Researcher: The target is the DNA repair protein methylated-DNA--protein-cysteine methyltransferase, possibly just one domain of it: MYYSTDYTSPIGKMMVASDGEAICGAWFYGQKHFPSTDFIVNDDLAIFNKATGWLDDYFKGKNPKVDFKIKAHGSQFRQKVWKILSEIPHGETMTYGEIASMISPTMSAQAVGGAVGHNPISIMVPCHRVLGSNGKLTGYAGGIDRKIALLRIEGIDFKDERM

The starting design is an 88-residue minibinder: RRRAWILIPYFLEEEREREPERFFRFDENGEPLRGEEPAFVRPLASLALSLVRLFSASSSSRRSTTLFFELRLPGGINVRILIKIRAR

Predicted starting complex, target first:
Amino acid sequence: MYYSTDYTSPIGKMMVASDGEAICGAWFYGQKHFPSTDFIVNDDLAIFNKATGWLDDYFKGKNPKVDFKIKAHGSQFRQKVWKILSEIPHGETMTYGEIASMISPTMSAQAVGGAVGHNPISIMVPCHRVLGSNGKLTGYAGGIDRKIALLRIEGIDFKDERM
Amino acid sequence: RRRAWILIPYFLEEEREREPERFFRFDENGEPLRGEEPAFVRPLASLALSLVRLFSASSSSRRSTTLFFELRLPGGINVRILIKIRAR
Repeated sequence: MYYSTDYTSPIGKMMVASDGEAICGAWFYGQKHFPSTDFIVNDDLAIFNKATGWLDDYFKGKNPKVDFKIKAHGSQFRQKVWKILSEIPHGETMTYGEIASMISPTMSAQAVGGAVGHNPISIMVPCHRVLGSNGKLTGYAGGIDRKIALLRIEGIDFKDERM
Repeated sequence: RRRAWILIPYFLEEEREREPERFFRFDENGEPLRGEEPAFVRPLASLALSLVRLFSASSSSRRSTTLFFELRLPGGINVRILIKIRAR
């Protein structure tokens, strides 16, 4: 049984999802890989207050601790990638190749990119902190403009190839 | 603001196809960010800190620098060390 609530962020409306015990999703409406499943709206779940409070602090430029459960559903490979993402400190980055190297000597950066793009929990699992080699943005499920906004909130330098 | 950070995952050799058991993060001064680590990690953090100081002093400073090491330790423990050094 999955529940949802809406969150109005400065960079777009989000849907936040939970199984009642853990945050299982956070998506920008209209993003790639937005879930197709039905959710039961329940704005009163205590975990949603924790998650939306965390998002409020984040968008104010703070570095709040995630003190609630997060449970990203996916393959074992995707979960390995998302665990590494969760270790990237606020204001810091990793490249796709660096993440691949942490998984195995033969892991491809391309395979990591697929997993990063399927992150079901935007911001709280910080896939926006992953850049291409030499600081290129490459992509973001929520759109490049949102990635730029998140990076700027955290004071992260990046290379915008369109410039 | 931190100039560098260090990530040290570890796993037992028979578990290297599984996610690492723990991740240990350290700042550029070698201080743990969470304060819990196995005793074997402390010498590795000291090594990583020495490398941070060496590469920061040699100043390839226009680009961020990443160092990566993989070590096989006694007892079937494998350690991967990633060191990120921020560009100036």

How does it sit?

Modeller: All structures and effects here are computed by a model of the interface, and none is measured. The binder lays its strands across two target helices and the loop between them. Its Trp5 rests on the target's Ile88, Pro89, Glu92 and Met94, while binder Leu7, Pro9, Phe68, Arg80 and Leu82 surround target Met102. Binder Arg34, Lys84 and Arg86 form salt bridges with target Glu87, Glu98 and Glu92, respectively. I compare each variant with the template, meaning the best design so far.

Researcher: What does R80F do, on the binder's fourth strand?

Modeller: It is predicted to bind more weakly. Arg80 hydrogen-bonds to the backbone of target Met102 and Ile103, at the end of a helix, and lies against Met102. Phenylalanine cannot donate those bonds, which may be why the variant has no reliable pose.

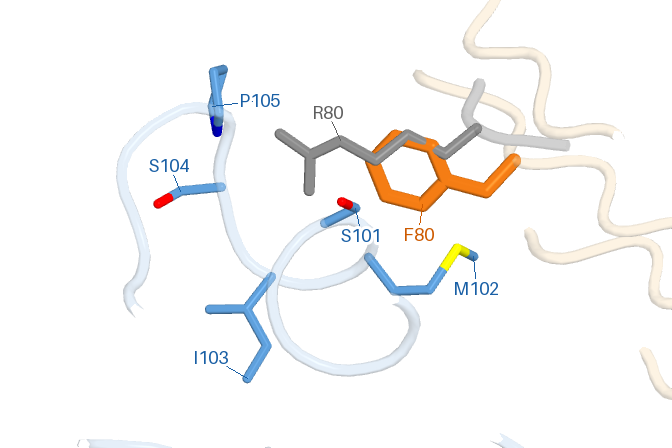
R80F overlaid on the earlier pose near target Met102 and Ile103, with the old side chain gray, the new one orange and target residues blue. Dashes in these pictures mark polar contacts in a single prediction; the description keeps to bonds found in a majority of the models.

Researcher: And E19T, in a binder loop?

Modeller: The predicted interface is essentially unchanged. Neither glutamate nor threonine keeps a steady contact with the target here, so the starting design remains the template.

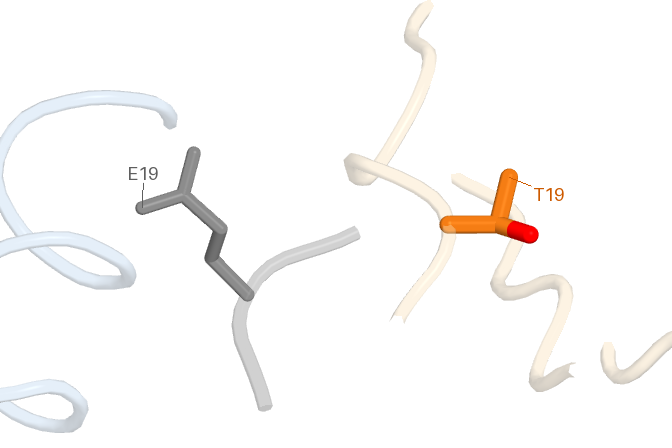
E19T with the old binder overlaid on the new pose, and no target residue near enough to draw.

Researcher: What about L7A, on the first strand?

Modeller: That is expected to reduce affinity. Leu7 lies against target Glu87 and Met102. Alanine is probably too short to fill that space, and the model no longer places the binder with confidence.

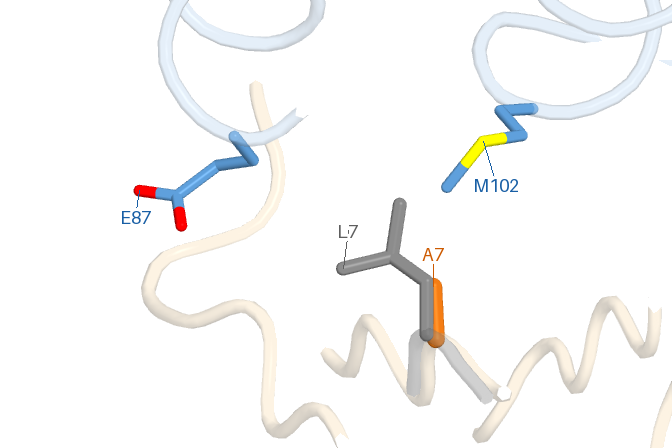
L7A beside target Glu87 and Met102.

Researcher: How does R25T fare, on the second strand?

Modeller: It is predicted to bind more tightly and becomes the template. Arg25 touches target Glu87 and hydrogen-bonds to its backbone; threonine keeps only the touch. Elsewhere, binder Arg2 gains a salt bridge with target Glu92, Leu7 reaches target Met94, and Leu33 meets target Pro89, although binder Arg86 loses its bond to the backbone of target Gly91. A shorter side chain, of a kind well suited to strands, may let its neighbours settle closer.

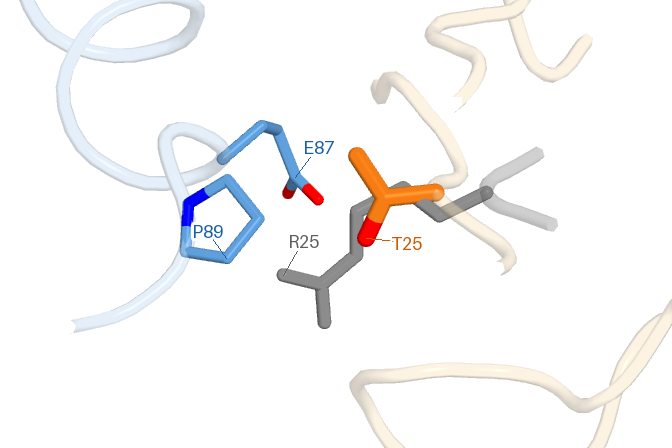
R25T beside target Glu87 and Pro89.

Researcher: What does R80F do on this template?

Modeller: It scores far below it. Here binder Arg80 bonds to the backbone of target Ser101 and rests on Met102. The ring offers that backbone no donor, and no dependable pose emerges.

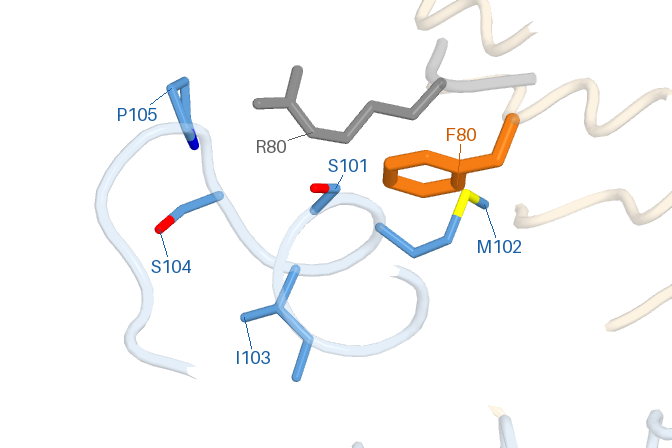
R80F overlaid on the earlier pose near target Ser101 and Met102.

Researcher: And L7R?

Modeller: The modelled interface deteriorates sharply. Binder Leu7 now contacts target Glu87, Met94 and Met102, and with arginine the placement becomes uncertain. Pairing with Glu87 might look attractive, but the charge would probably be buried between the methionines.

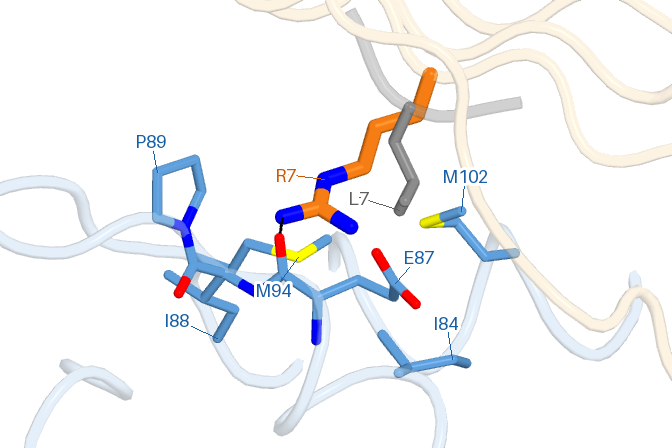
L7R among target Glu87, Met94 and Met102.

Researcher: What about lysine there, L7K?

Modeller: It is predicted to bind much more weakly, again without a reliable pose. Lysine is slimmer than arginine but still brings a charge to the methionines. Together with alanine, these results suggest the position needs nonpolar bulk.

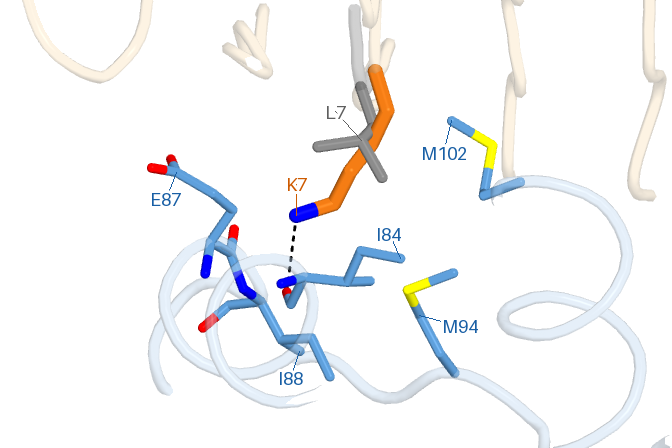
L7K among target Glu87, Met94 and Met102.

Researcher: What happens with F68Q, on the third strand?

Modeller: It scores about level with the template, which stays. Phe68 lies on target Ser101 and Met102, whereas glutamine lies on target Glu98, and binder Lys84 stops packing against that glutamate. The ring seems dispensable when another contact replaces it.

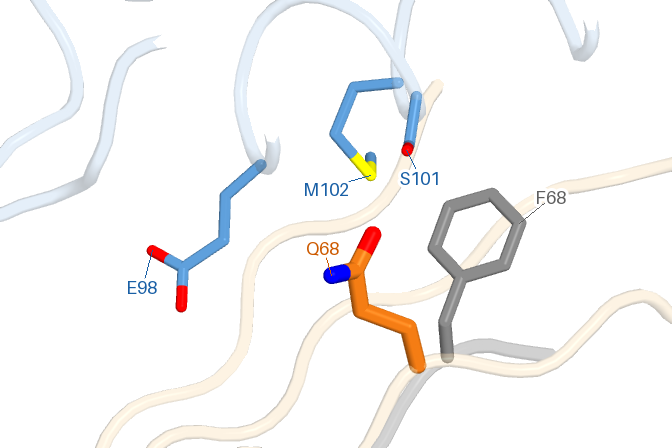
F68Q near target Glu98, Ser101 and Met102.

Researcher: And the pair R2M/K84F?

Modeller: Together they are expected to reduce affinity. Met2 loses arginine's salt bridge with target Glu92. Phe84 rests on target Met94 and Glu98 but gives up lysine's salt bridge with Glu98 and its bond to the Thr93 backbone. Binder Arg3 and Arg86 take over those polar partners, yet binder Leu7 leaves Met94, and Phe68 leaves target Ser101 and Met102. The lost packing may matter, but neither mutation can be blamed alone.

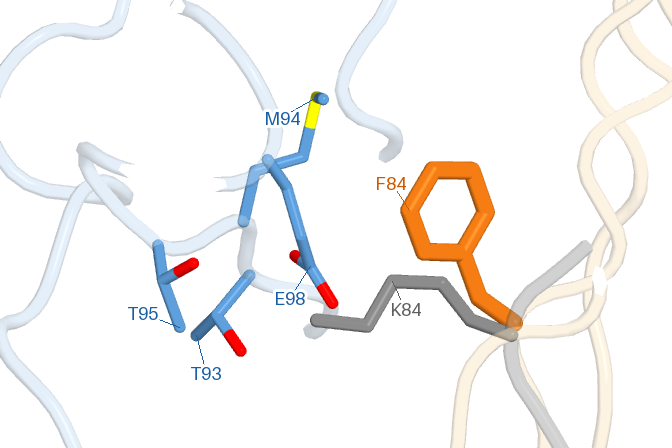
K84F near target Thr93, Met94 and Glu98.

Researcher: What about E17G/E19R, both in a binder loop?

Modeller: The modelled interface improves, and both mutations are carried forward. Position 17 has no steady target contact before or after. Glu19, which in the outgoing template forms a salt bridge with target Lys80, becomes an arginine with no lasting partner, and binder Glu21 takes over the bridge. Binder Arg80 also stops packing on target Met102. The loop may rearrange, but these contacts don't clearly explain the gain.

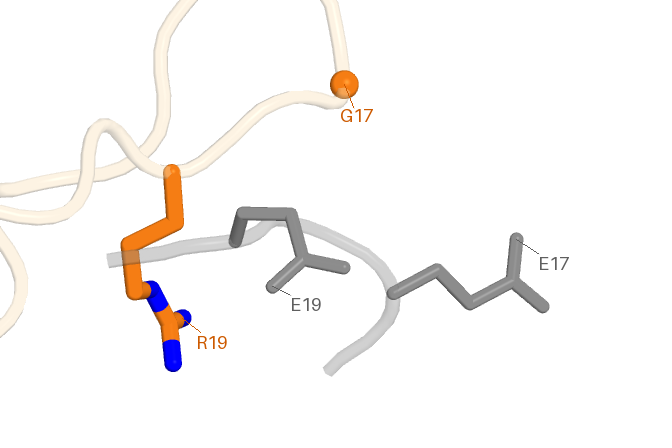
E17G/E19R with the old binder overlaid on the new pose, and no target residue near enough to draw.

Researcher: How does R80F fare with that loop in place?

Modeller: Predicted binding is far weaker, and the pose is uncertain. In this template binder Arg80 only hydrogen-bonds to the backbone of target Ser101, which suggests that the bond matters more than the packing.

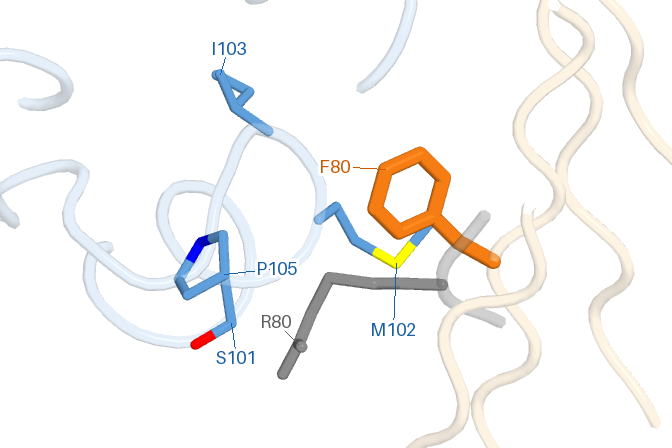
R80F overlaid on the earlier pose near target Ser101, Met102 and Ile103.

Researcher: And L82D, on the fourth strand?

Modeller: This is expected to reduce affinity greatly. Leu82 sits against target Glu98 and Met102. Aspartate puts a negative charge beside both a glutamate and a nonpolar side chain, a likely reason the model finds no convincing placement.

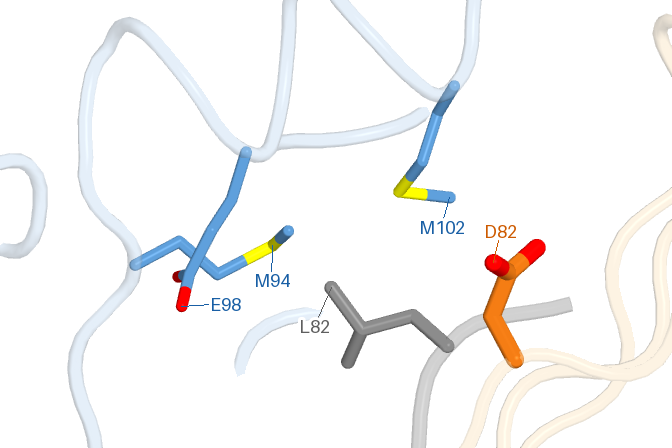
L82D near target Met94, Glu98 and Met102.

Researcher: What does F23L/K84S do?

Modeller: It scores far below the template. Binder Phe23, on the second strand, covers target Lys83, Ile84, Glu87 and Met102, while binder Lys84 bonds to the target's Thr93 backbone and pairs with Glu98. Leucine offers less surface, and serine is short and uncharged. The variant has no trustworthy pose, and either mutation could be responsible.

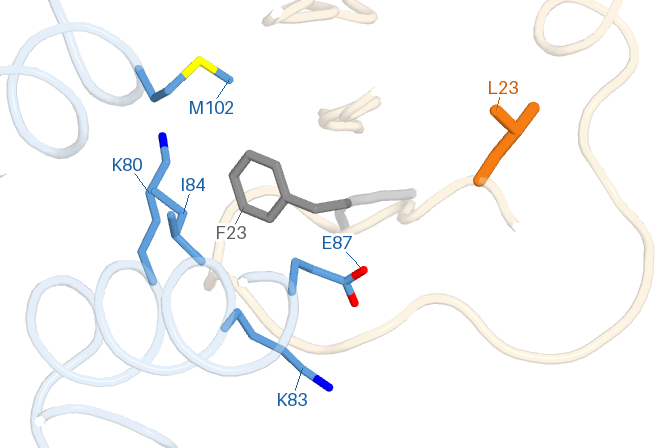
F23L overlaid on the earlier pose near target Lys83, Ile84, Glu87 and Met102.

Researcher: What about P9N, on the first strand?

Modeller: It is predicted to bind more tightly, making it the new template. Pro9 has no steady target contact by this stage, and asparagine only grazes target Met102. However, binder Arg80 trades its bond to target Ser101 for bonds to the Met102 and Ile103 backbone, and rests on Met102 again, while binder Phe68 loses contact with target Glu98. Replacing proline restores a backbone NH and may relax the strand, so the benefit is probably indirect.

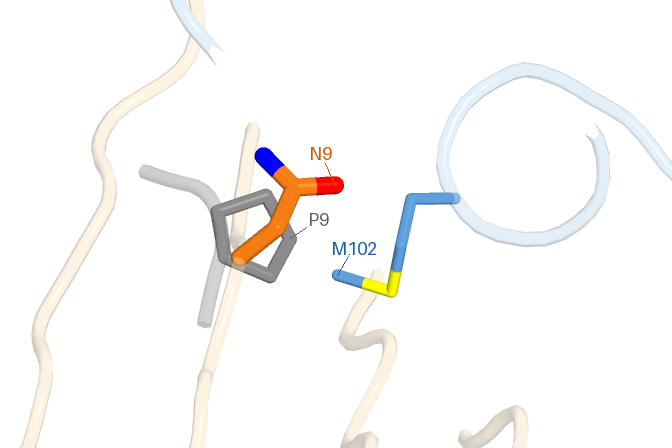
P9N beside target Met102.

Researcher: And R80L/R86H?

Modeller: The modelled interface deteriorates severely, leaving no reliable pose. Leucine cannot make Arg80's bonds to the backbone of target Met102 and Ile103, and histidine, shorter and mostly neutral, is a poor substitute in Arg86's salt bridge with target Glu92. Their separate effects are unknown.

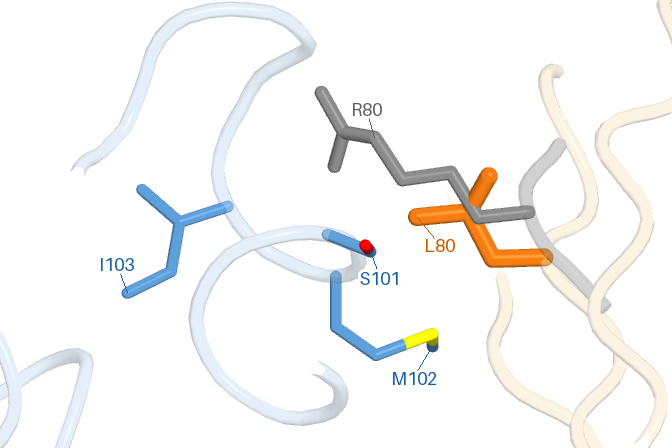
R80L overlaid on the earlier pose near target Ser101, Met102 and Ile103.

Researcher: How about E70A/R80E?

Modeller: That variant is predicted to bind more weakly. Binder Glu70 only brushes target Pro105, and alanine makes no steady contact. Glu80 skims target Ser101 and Met102 without arginine's backbone bonds. Binder Phe23 gains contact with Met102, but binder Glu21 loses its bridge to target Lys80. The missing backbone bonds fit the other results at position 80, though this pair doesn't isolate them.

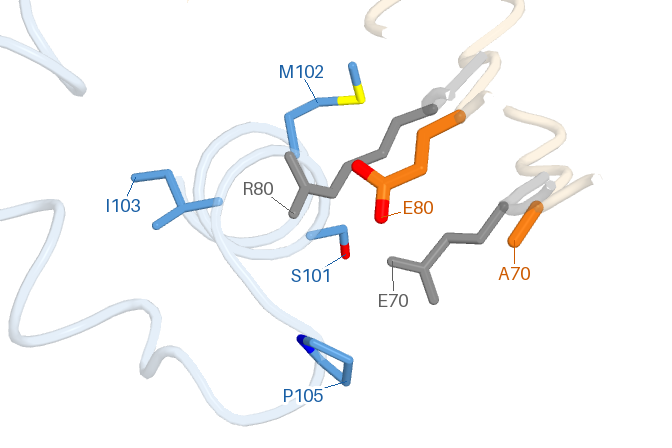
E70A/R80E near target Ser101, Met102, Ile103 and Pro105.

Researcher: Which design is best overall?

Modeller: The one carrying P9N/E17G/E19R/R25T, which scores far above the start and has a confidently modelled interface: RRRAWILINYFLEEERGRRPERFFTFDENGEPLRGEEPAFVRPLASLALSLVRLFSASSSSRRSTTLFFELRLPGGINVRILIKIRAR

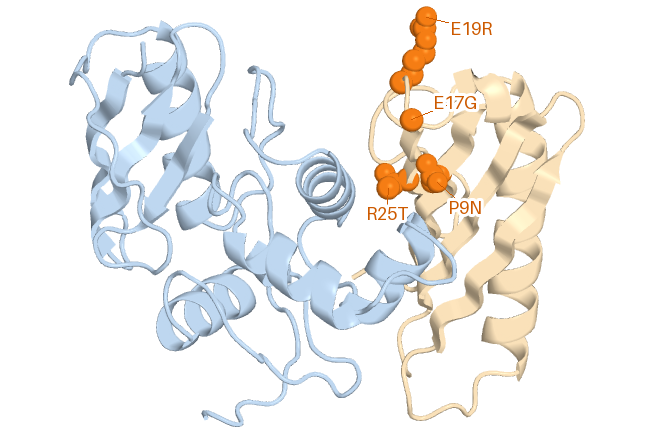
The final complex, with the target pale blue, the binder pale orange and side chains that differ from the start as orange spheres.

Researcher: So what does this target want from a binder?

Modeller: The predictions favor nonpolar cover for the target's Met94 and Met102, supplied by binder Leu7 and Leu82. Binder Trp5 and Phe23 extend that cover, though neither is varied alone. The predictions also favor arginine at binder position 80, donating hydrogen bonds to the target backbone around Met102 and Ile103.

Around this core, the best model pairs binder Arg2 and Arg86 with target Glu92, Arg34 with target Glu87, and Lys84 with target Glu98, while binder Glu21 meets target Lys80. Position 68 tolerates glutamine. The predicted gains come from the margins: a compact threonine at 25, asparagine in place of proline at 9, and Gly17 with Arg19 in the loop.

The changes to avoid, by these predictions, are shrinking Leu7 or making it positive, putting an acid at 82, and replacing Arg80 with a side chain that cannot donate hydrogen bonds. Removing Lys84 also looks risky, though that evidence comes only from paired mutations.